The starting design is a helical minibinder of 73 residues that lays its second helix across a mostly helical patch of its target, a bacterial dinitrogenase iron-molybdenum cofactor biosynthesis domain-containing protein.

Target sequence: MKIAITAQGQTPQSTVDPRFGRAAWLLIHDDCDNSWESIDNIAGRDTAHGAGIQAAQKVADHGVEALITGAIGPKAFTSLTAGRIRIYHGATGTAQEALAAFKAGKLKEASEQDATGGV

Starting binder sequence: SAEREMRRLLRAIIELERDAAAGADEKELRARFTRIVVRAAPYFDGEYARRPLIIELREHVERRERELERRSQ

Predicted starting complex, target first:
């Protein structure tokens, strides 16, 4: 299972980013080998489809099944859920701590109502 | 351009269906489908939704979604 986490830096010790589309980094954890990959999201923020849609494409391209993030827009939410990618919110602290909270079942899955104010 | 992307996505889903009929790997087909759907979804509601290309693309996506649902049961 691959899990994406939006983060302010490129390491698992970096603070989670409360934004989805404008987050600085996407961190991908692979449960198969407990490895981390970091994906730079800064350059994609001003694209033709907007930051949220571009970030959603990056998530889909890396085989992610679950996304831990903060504020997400309705278009990005719709794209990710159409692709069957589950979205969780409410994480704080580091990306490593967010992953632990997700695995402990402490994060709630985002709904359509939650996707009204972000990108 | 948006039209070039719409044409590319339609081509991609038709090719995916052809490869599925030819017996391509299911895991690879599902990964390809996810990438297509995530890219296509922004066109399904908004200024492009009534374009013939998008109507056709949506029909292909929905047909494959129904097929995947049948297999998961």
């Amino acid at each position: 299972m691959k899990i994406a986490i939006t983060a302010q830096g490129q390491t698992p010790q970096s603070t989670v980013d409360p934004r989805f589309g404008r987050a600085a980094w996407l961190l991908i954890h692979d449960d198969c080998d407990n490895s981390w990959e970091s994906i730079d999201n800064i350059a994609g923020r001003d694209t033709a489809h907007g930051a949220g849609i571009q970030a959603a494409q990056k998530v889909a391209d890396h085989g992610v099944e679950a996304l831990i993030t903060g504020a997400i827009g309705p278009k990005a939410f719709t794209s990710l859920t159409a692709g069957r990618i589950r979205i969780y919110h409410g994480a704080t602290g580091t990306a490593q701590e967010a992953l632990a909270a997700f695995k402990a079942g402490k994060l709630k899955e985002a709904s359509e109502q939650d996707a009204t104010g972000g990108v | 351009s948006a039209e070039r992307e719409m044409r590319r996505l339609l081509r991609a889903i038709i090719e995916l269906e052809r490869d599925a009929a030819a017996g391509a790997d299911e895991k690879e087909l599902r990964a390809r489908f996810t990438r297509i759907v995530v890219r296509a979804a922004p066109y399904f509601d908004g200024e492009y939704a009534r374009r013939p290309l998008i109507i056709e693309l949506r029909e292909h996506v929905e047909r494959r979604e129904r097929e995947l649902e049948r297999r998961s049961q």

The binder's Val38 sits centrally, among target Ala56, Gln57, Ala60 and Ser79, flanked by binder Thr34, Arg35, Val37, Ala41 and Pro42. Binder Arg39 and Glu69 form salt bridges with target Asp61 and Arg84, respectively, while binder Glu5 and Tyr43 hydrogen-bond to target His49.

Every structure and effect on binding here is a computational prediction, not a measurement. Each variant makes one change to the reference, the best binder so far.

Glutamate 65 to serine changes a third-helix residue that grazes target Ala82 and Arg84. Is this variant predicted to outperform the reference?

Result: No, it is on par. Ser65 grazes only Arg84. Binder Thr34 gains contact with target Ala60 and a hydrogen bond to Gly83, but binder Arg30 nears the similarly charged Arg84, so the effects may cancel.

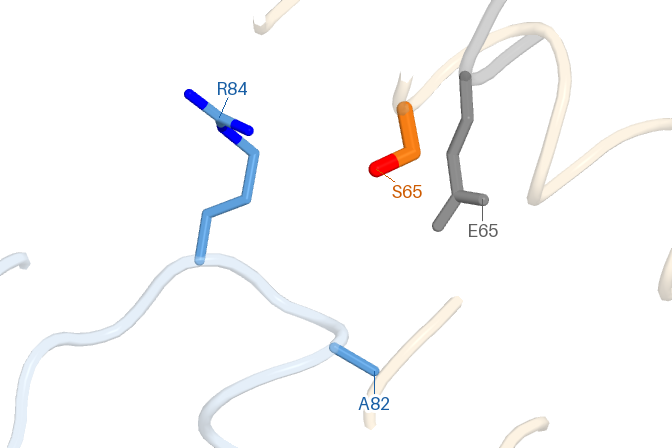
Glutamate 65 (gray) to serine (orange), with target Ala82 and Arg84 (blue). Here and below, any dashes link polar atoms that lie close in one sampled model; a bond that most other predictions lack is treated as absent in the text.

Threonine 34 to aspartate alters a second-helix residue resting on target Gly83. Is predicted binding diminished?

Result: Yes, greatly. No reliable bound arrangement emerges. A carboxylate is probably costly to strip of water so close to the target's backbone.

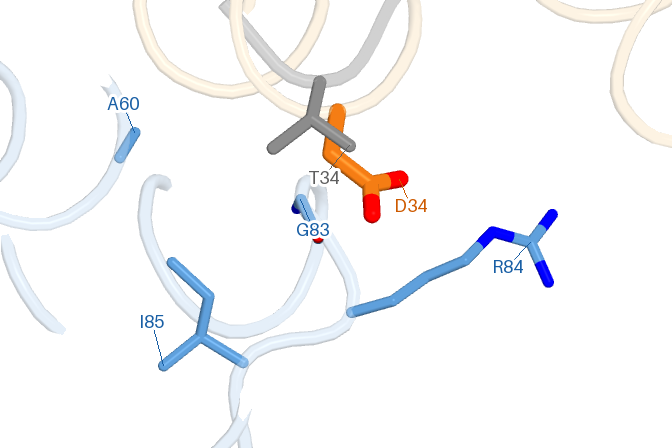
Threonine 34 to aspartate, with target Ala60, Gly83, Arg84 and Ile85.

Glutamate 69 to glutamine neutralizes the third helix's salt-bridge partner for target Arg84. Does this sacrifice modelled binding strength?

Result: No, strength is preserved. Gln69 makes no lasting target contact, which suggests that this bridge contributes little.

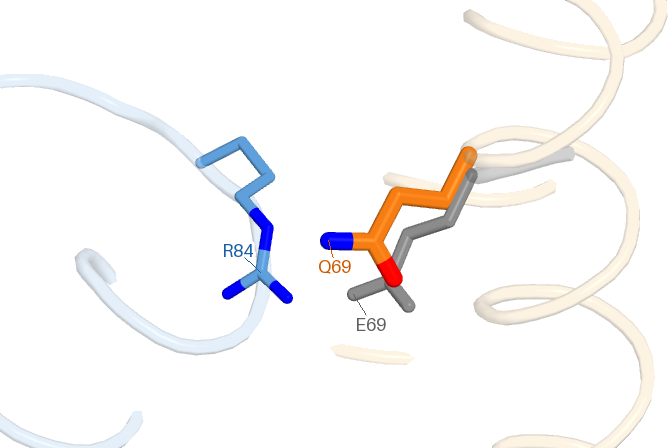
Glutamate 69 to glutamine, with target Arg84.

Valine 38 to glutamate replaces the central side chain lying among target Ala56, Gln57, Ala60 and Ser79. What outcome would you anticipate?

Result: A steep predicted decline. The binder cannot be placed with confidence, probably because a longer, charged side chain suits this small, largely nonpolar site poorly.

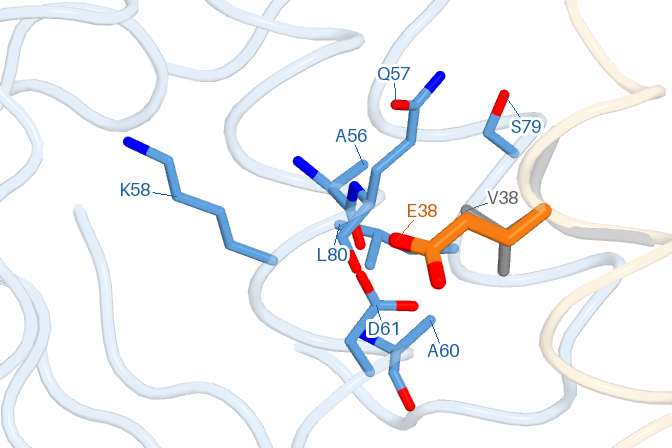
Valine 38 to glutamate, overlaid on the reference pose, with target Ala56, Gln57, Ala60 and Ser79.

Valine 37 to phenylalanine puts an aromatic ring where the second helix meets target Ala82. Is this an upgrade or a downgrade?

Result: A large computed downgrade, with no dependable docking position. The ring may need more room than the facing helices allow.

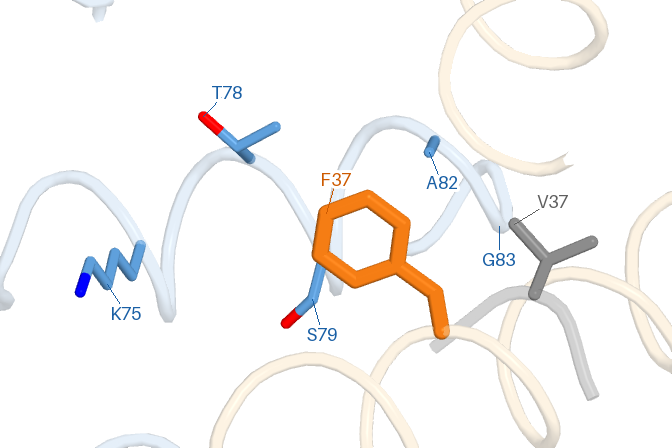
Valine 37 to phenylalanine, with target Thr78, Ser79, Ala82 and Gly83.

Valine 37 to alanine leaves only a methyl group facing target Ala82. Does this variant outperform the reference?

Result: Yes, it is predicted to, and it becomes the reference. Ala37 still meets Ala82. Binder Phe33 now lies against target Arg84, and binder Thr34 reaches target Ala60 and hydrogen-bonds to the Gly83 backbone. The smaller side chain plausibly lets the helix settle closer, which also fits the phenylalanine result.

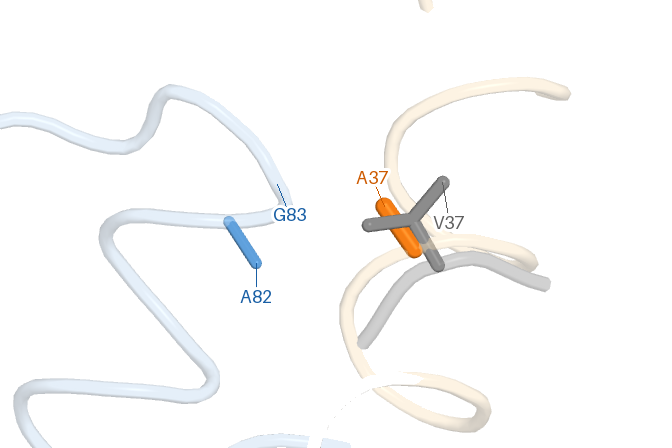
Valine 37 to alanine, with target Ala82 and Gly83.

Threonine 34 to phenylalanine replaces a residue that now touches target Ala60, Gly83 and Ile85 and makes that backbone hydrogen bond. Is predicted binding diminished?

Result: Yes. Phe34 lies on target Gly83 and Arg84 without the hydrogen bond, and binder Phe33 loses its hold on Arg84. Threonine seems to offer a pairing of hydroxyl and compact nonpolar surface that neither phenylalanine nor aspartate can.

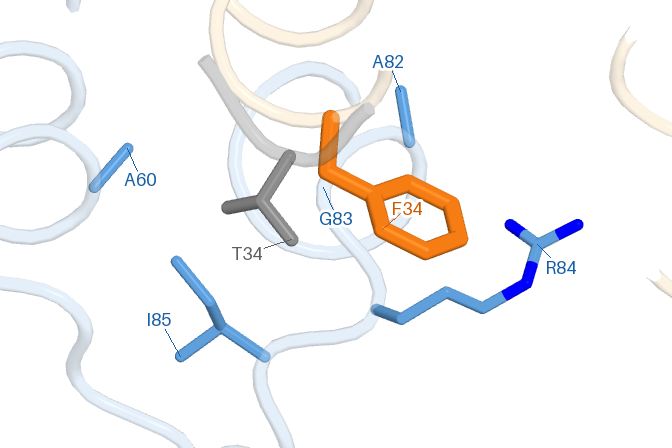
Threonine 34 to phenylalanine, with target Ala60, Gly83, Arg84 and Ile85.

Arginine 30 to tryptophan changes a second-helix residue that hydrogen-bonds to the backbone of target Arg84 while sitting near its positive charge. Does this sacrifice modelled binding strength?

Result: Yes, a great deal. Trp30 rests against Arg84, but the hydrogen bond and binder Phe33's contact with Arg84 both disappear. Those losses apparently outweigh any relief from charge repulsion.

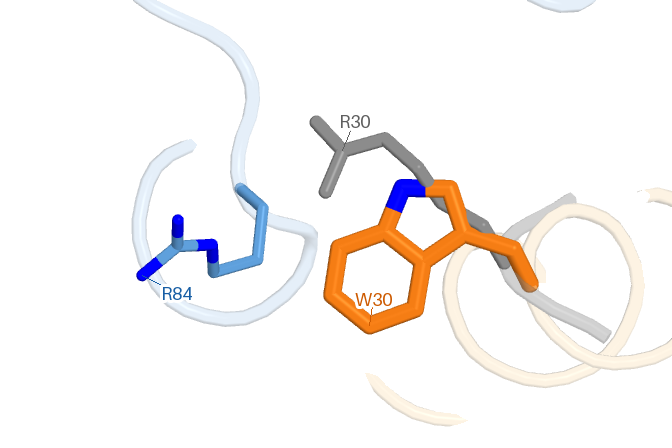
Arginine 30 to tryptophan, with target Arg84.

Valine 38 to leucine keeps a hydrophobic side chain among target Ala56, Gln57, Ala60 and Ser79, adding one carbon. What would you expect?

Result: A sharp decline in predicted binding, with no convincing placement on the target. Since leucine is nonpolar too, size and shape are the likely problem.

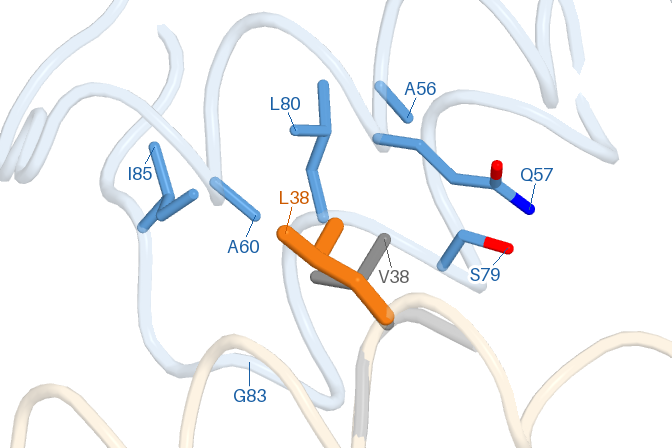
Valine 38 to leucine, overlaid on the reference pose, with target Ala56, Gln57, Ala60 and Ser79.

Phenylalanine 33 to lysine swaps the second-helix ring lying against target Arg84 for a flexible, charged chain. Is it an upgrade or a downgrade?

Result: A predicted downgrade. Lys33 only skims target Ala82, Gly83 and Arg84. An aromatic face generally pairs well with arginine, whereas lysine probably repels it.

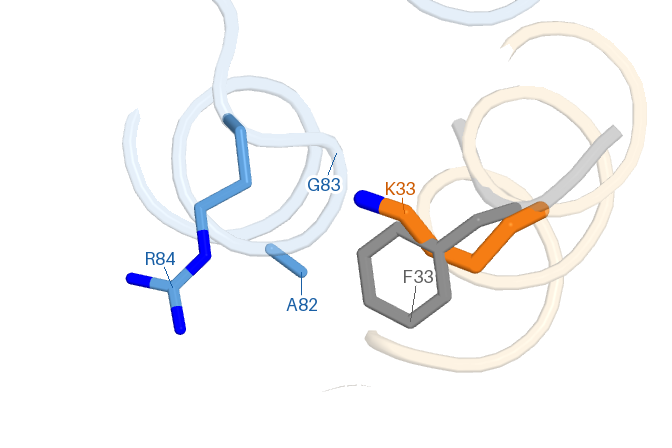
Phenylalanine 33 to lysine, with target Ala82, Gly83 and Arg84.

Proline 42 to methionine changes the residue near the second helix's end that rests on target Ile53. Is this variant predicted to outperform the reference?

Result: No, it underperforms. Though longer, Met42 merely brushes target Ile53 and Ser79. Proline's rigid ring may supply both a snug contact and the local backbone shape.

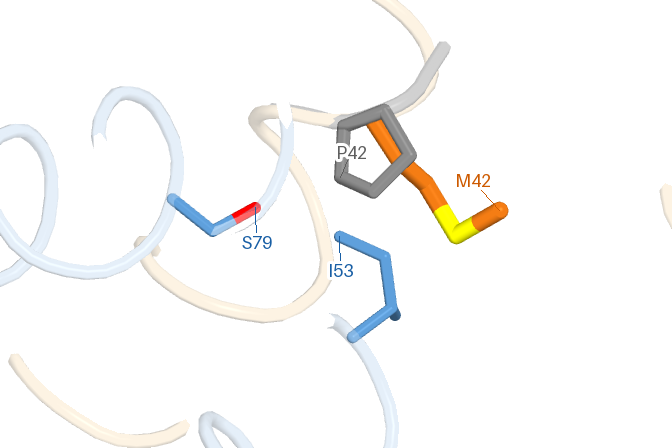
Proline 42 to methionine, with target Ile53 and Ser79.

Glutamate 65 to serine returns, now in the Ala37 reference, where Glu65 forms a salt bridge with target Arg84. Is predicted binding diminished?

Result: No, it is enhanced, and this variant becomes the reference. Ser65 hardly reaches Arg84, while binder Phe33 gains contact with target Gly83. Better seating of that ring may contribute, though the contacts do not fully explain the gain. The same change is neutral in the starting design, so its value depends on its surroundings.

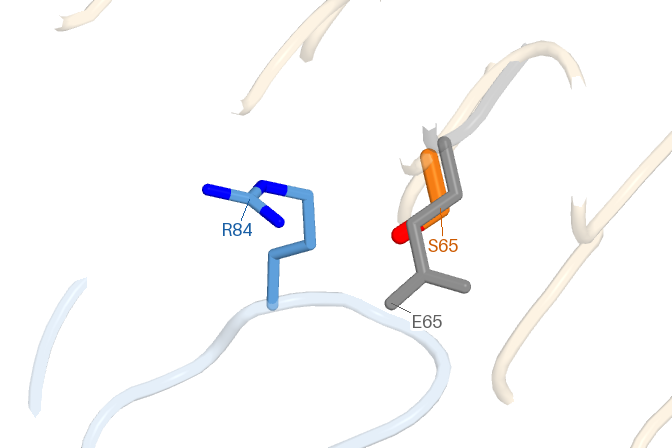
Glutamate 65 to serine, with target Arg84.

Serine 65 to aspartate puts a negative charge back where serine just grazes target Arg84. Does this cost any computed binding strength?

Result: No, strength is about the same, and the reference keeps serine. Asp65 forms a salt bridge with Arg84 while binder Phe33 leaves target Gly83, possibly an even trade.

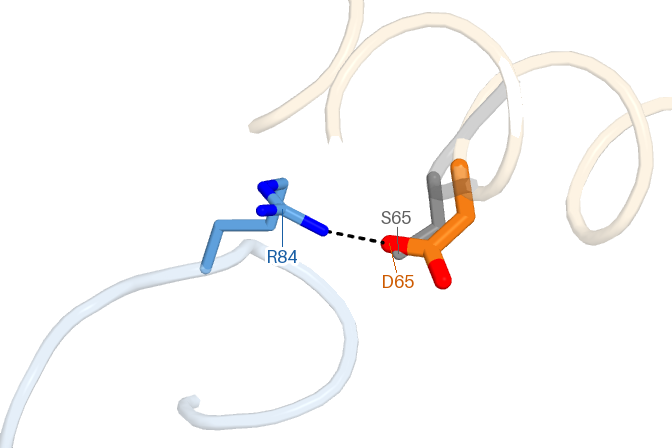
Serine 65 to aspartate, with target Arg84.

Arginine 39 to glutamate reverses the charge of a second-helix residue that lies against target Gln57 and pairs with Asp61. What outcome would you anticipate?

Result: A predicted decline. Glu39 keeps the Gln57 contact but loses the salt bridge, and is probably repelled by Asp61. New packing between binder Glu69 and target Arg84 does not make up for it.

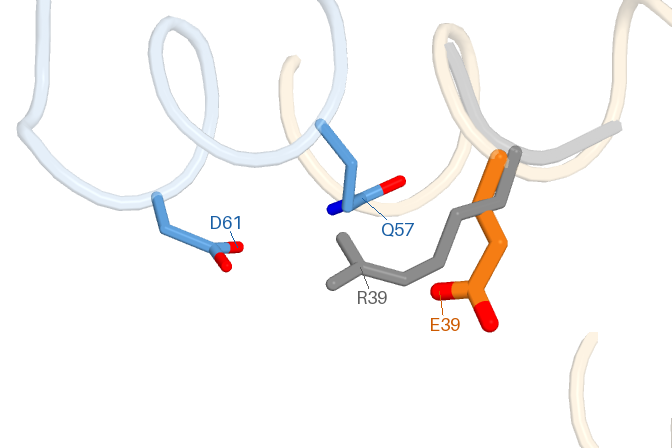
Arginine 39 to glutamate, with target Gln57 and Asp61.

Leucine 68 to glutamine puts a polar group where the third helix leans on target Arg84. Is this an upgrade or a downgrade?

Result: Neither; the prediction is a sideways move. Gln68 scarcely meets Arg84, but binder Ser65 gains a hydrogen bond to that arginine, which may compensate.

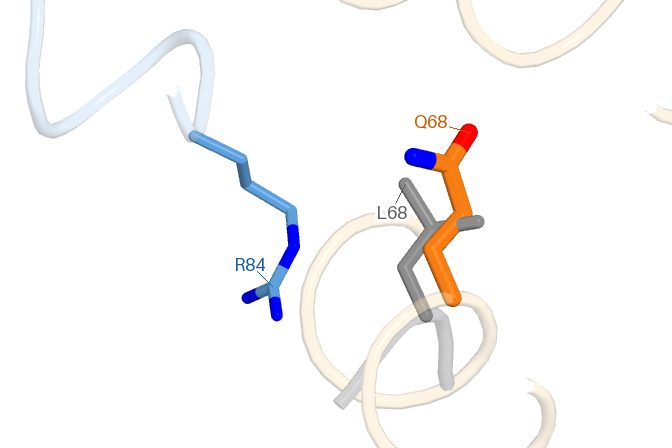
Leucine 68 to glutamine, with target Arg84.

Valine 38 to methionine brings a flexible, nonpolar chain to the site formed by target Ala56, Gln57, Ala60 and Ser79. Is it expected to outperform the reference?

Result: No, it falls far short. Met38 reaches target Leu80 but loses Gln57 and the hydrogen bond from its own backbone to Ser79, and binder Pro42 comes off target Ile53. The extra length seems to lever the helix out of position.

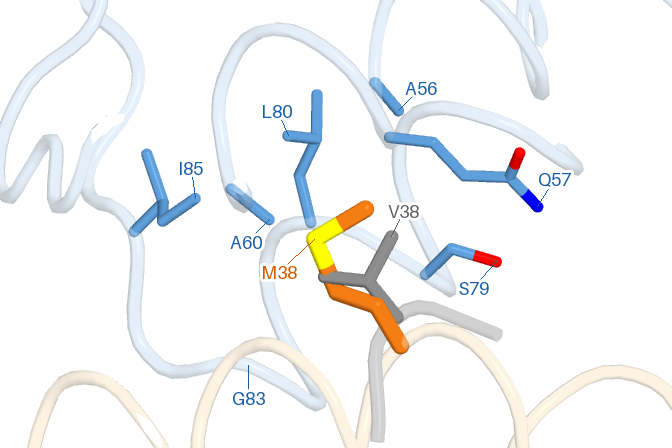
Valine 38 to methionine, with target Ala56, Gln57, Ala60, Ser79 and Leu80.

Valine 38 to glutamine offers the same target site a neutral amide. Is modelled binding diminished?

Result: Yes, severely, and no trustworthy complex emerges. Glutamine, like glutamate, leucine and methionine, reaches farther than valine and lacks its branch next to the backbone, so poor fit is the likely common cause.

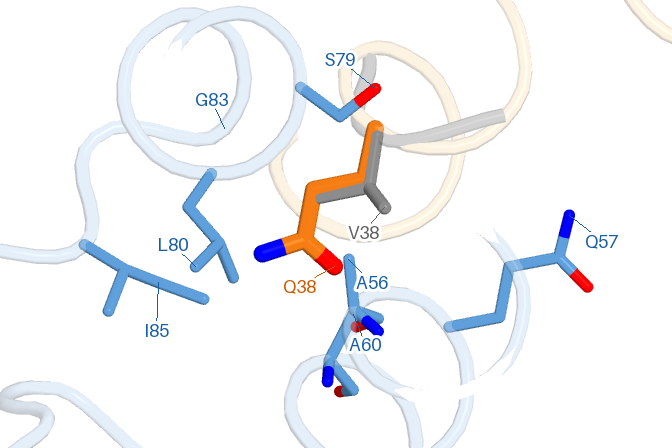
Valine 38 to glutamine, overlaid on the reference pose, with target Ala56, Gln57, Ala60 and Ser79.

Aspartate 45 to threonine changes a loop residue with no persistent target contact. Does this sacrifice predicted binding strength?

Result: No, strength is preserved. Thr45 also stays clear of the target, which presumably explains the indifference.

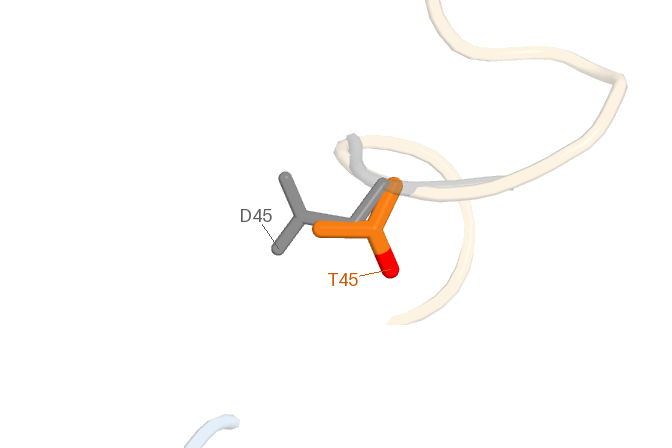
Aspartate 45 to threonine, with no target residue near enough to draw.

Serine 65 to asparagine lengthens a side chain at the fringe of target Arg84 without adding charge. What would you expect?

Result: Essentially no predicted change, so serine stays. Asn65 hydrogen-bonds to Arg84, but binder Phe33 loses target Gly83, apparently the same trade that aspartate makes.

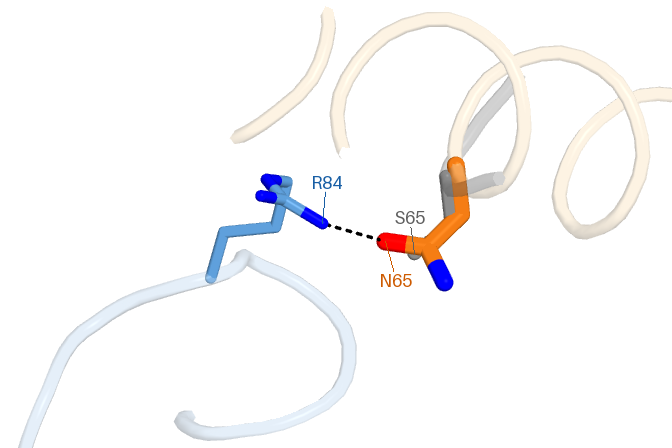
Serine 65 to asparagine, with target Arg84.

The best design overall carries valine 37 to alanine and glutamate 65 to serine. Its interface is modelled with confidence, and it is predicted to bind far better than the starting design.

Final binder sequence: SAEREMRRLLRAIIELERDAAAGADEKELRARFTRIAVRAAPYFDGEYARRPLIIELREHVERRSRELERRSQ

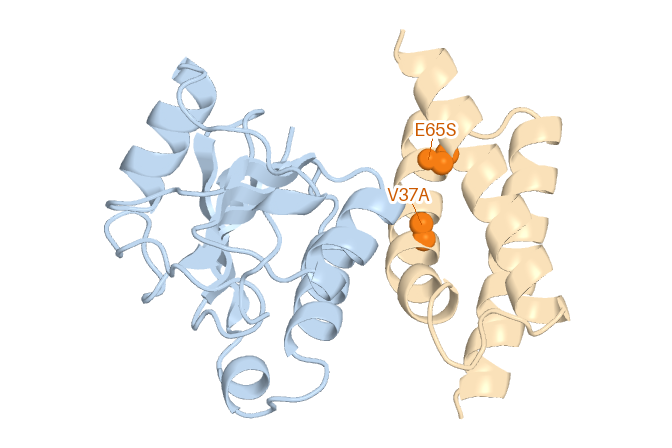
The final complex, with the target pale blue, the binder pale orange, and binder Ala37 and Ser65 as orange spheres.

Against this target, the predictions favor a closely seated second helix with compact side chains at its center. The binder does best with Val38 among target Ala56, Gln57, Ala60 and Ser79, Ala37 against target Ala82, Thr34 hydrogen-bonded to the backbone of target Gly83, and Pro42 on target Ile53. Larger replacements fare worse at all four positions, even hydrophobic ones, as do acids at 34 and 38.

Around that center, the predictions favor a positive charge at binder position 39 for target Asp61, an aromatic ring at 33 against target Gly83 and Arg84, and arginine over tryptophan at 30. A negative charge at 39 or a positive one at 33 is best avoided. The third helix is more tolerant: alongside Ala37, position 65 prefers a polar side chain shorter than glutamate, while 68 and 69 each accept glutamine. Extra polar links from that helix to target Arg84 appear to matter less than the close fit of the second helix.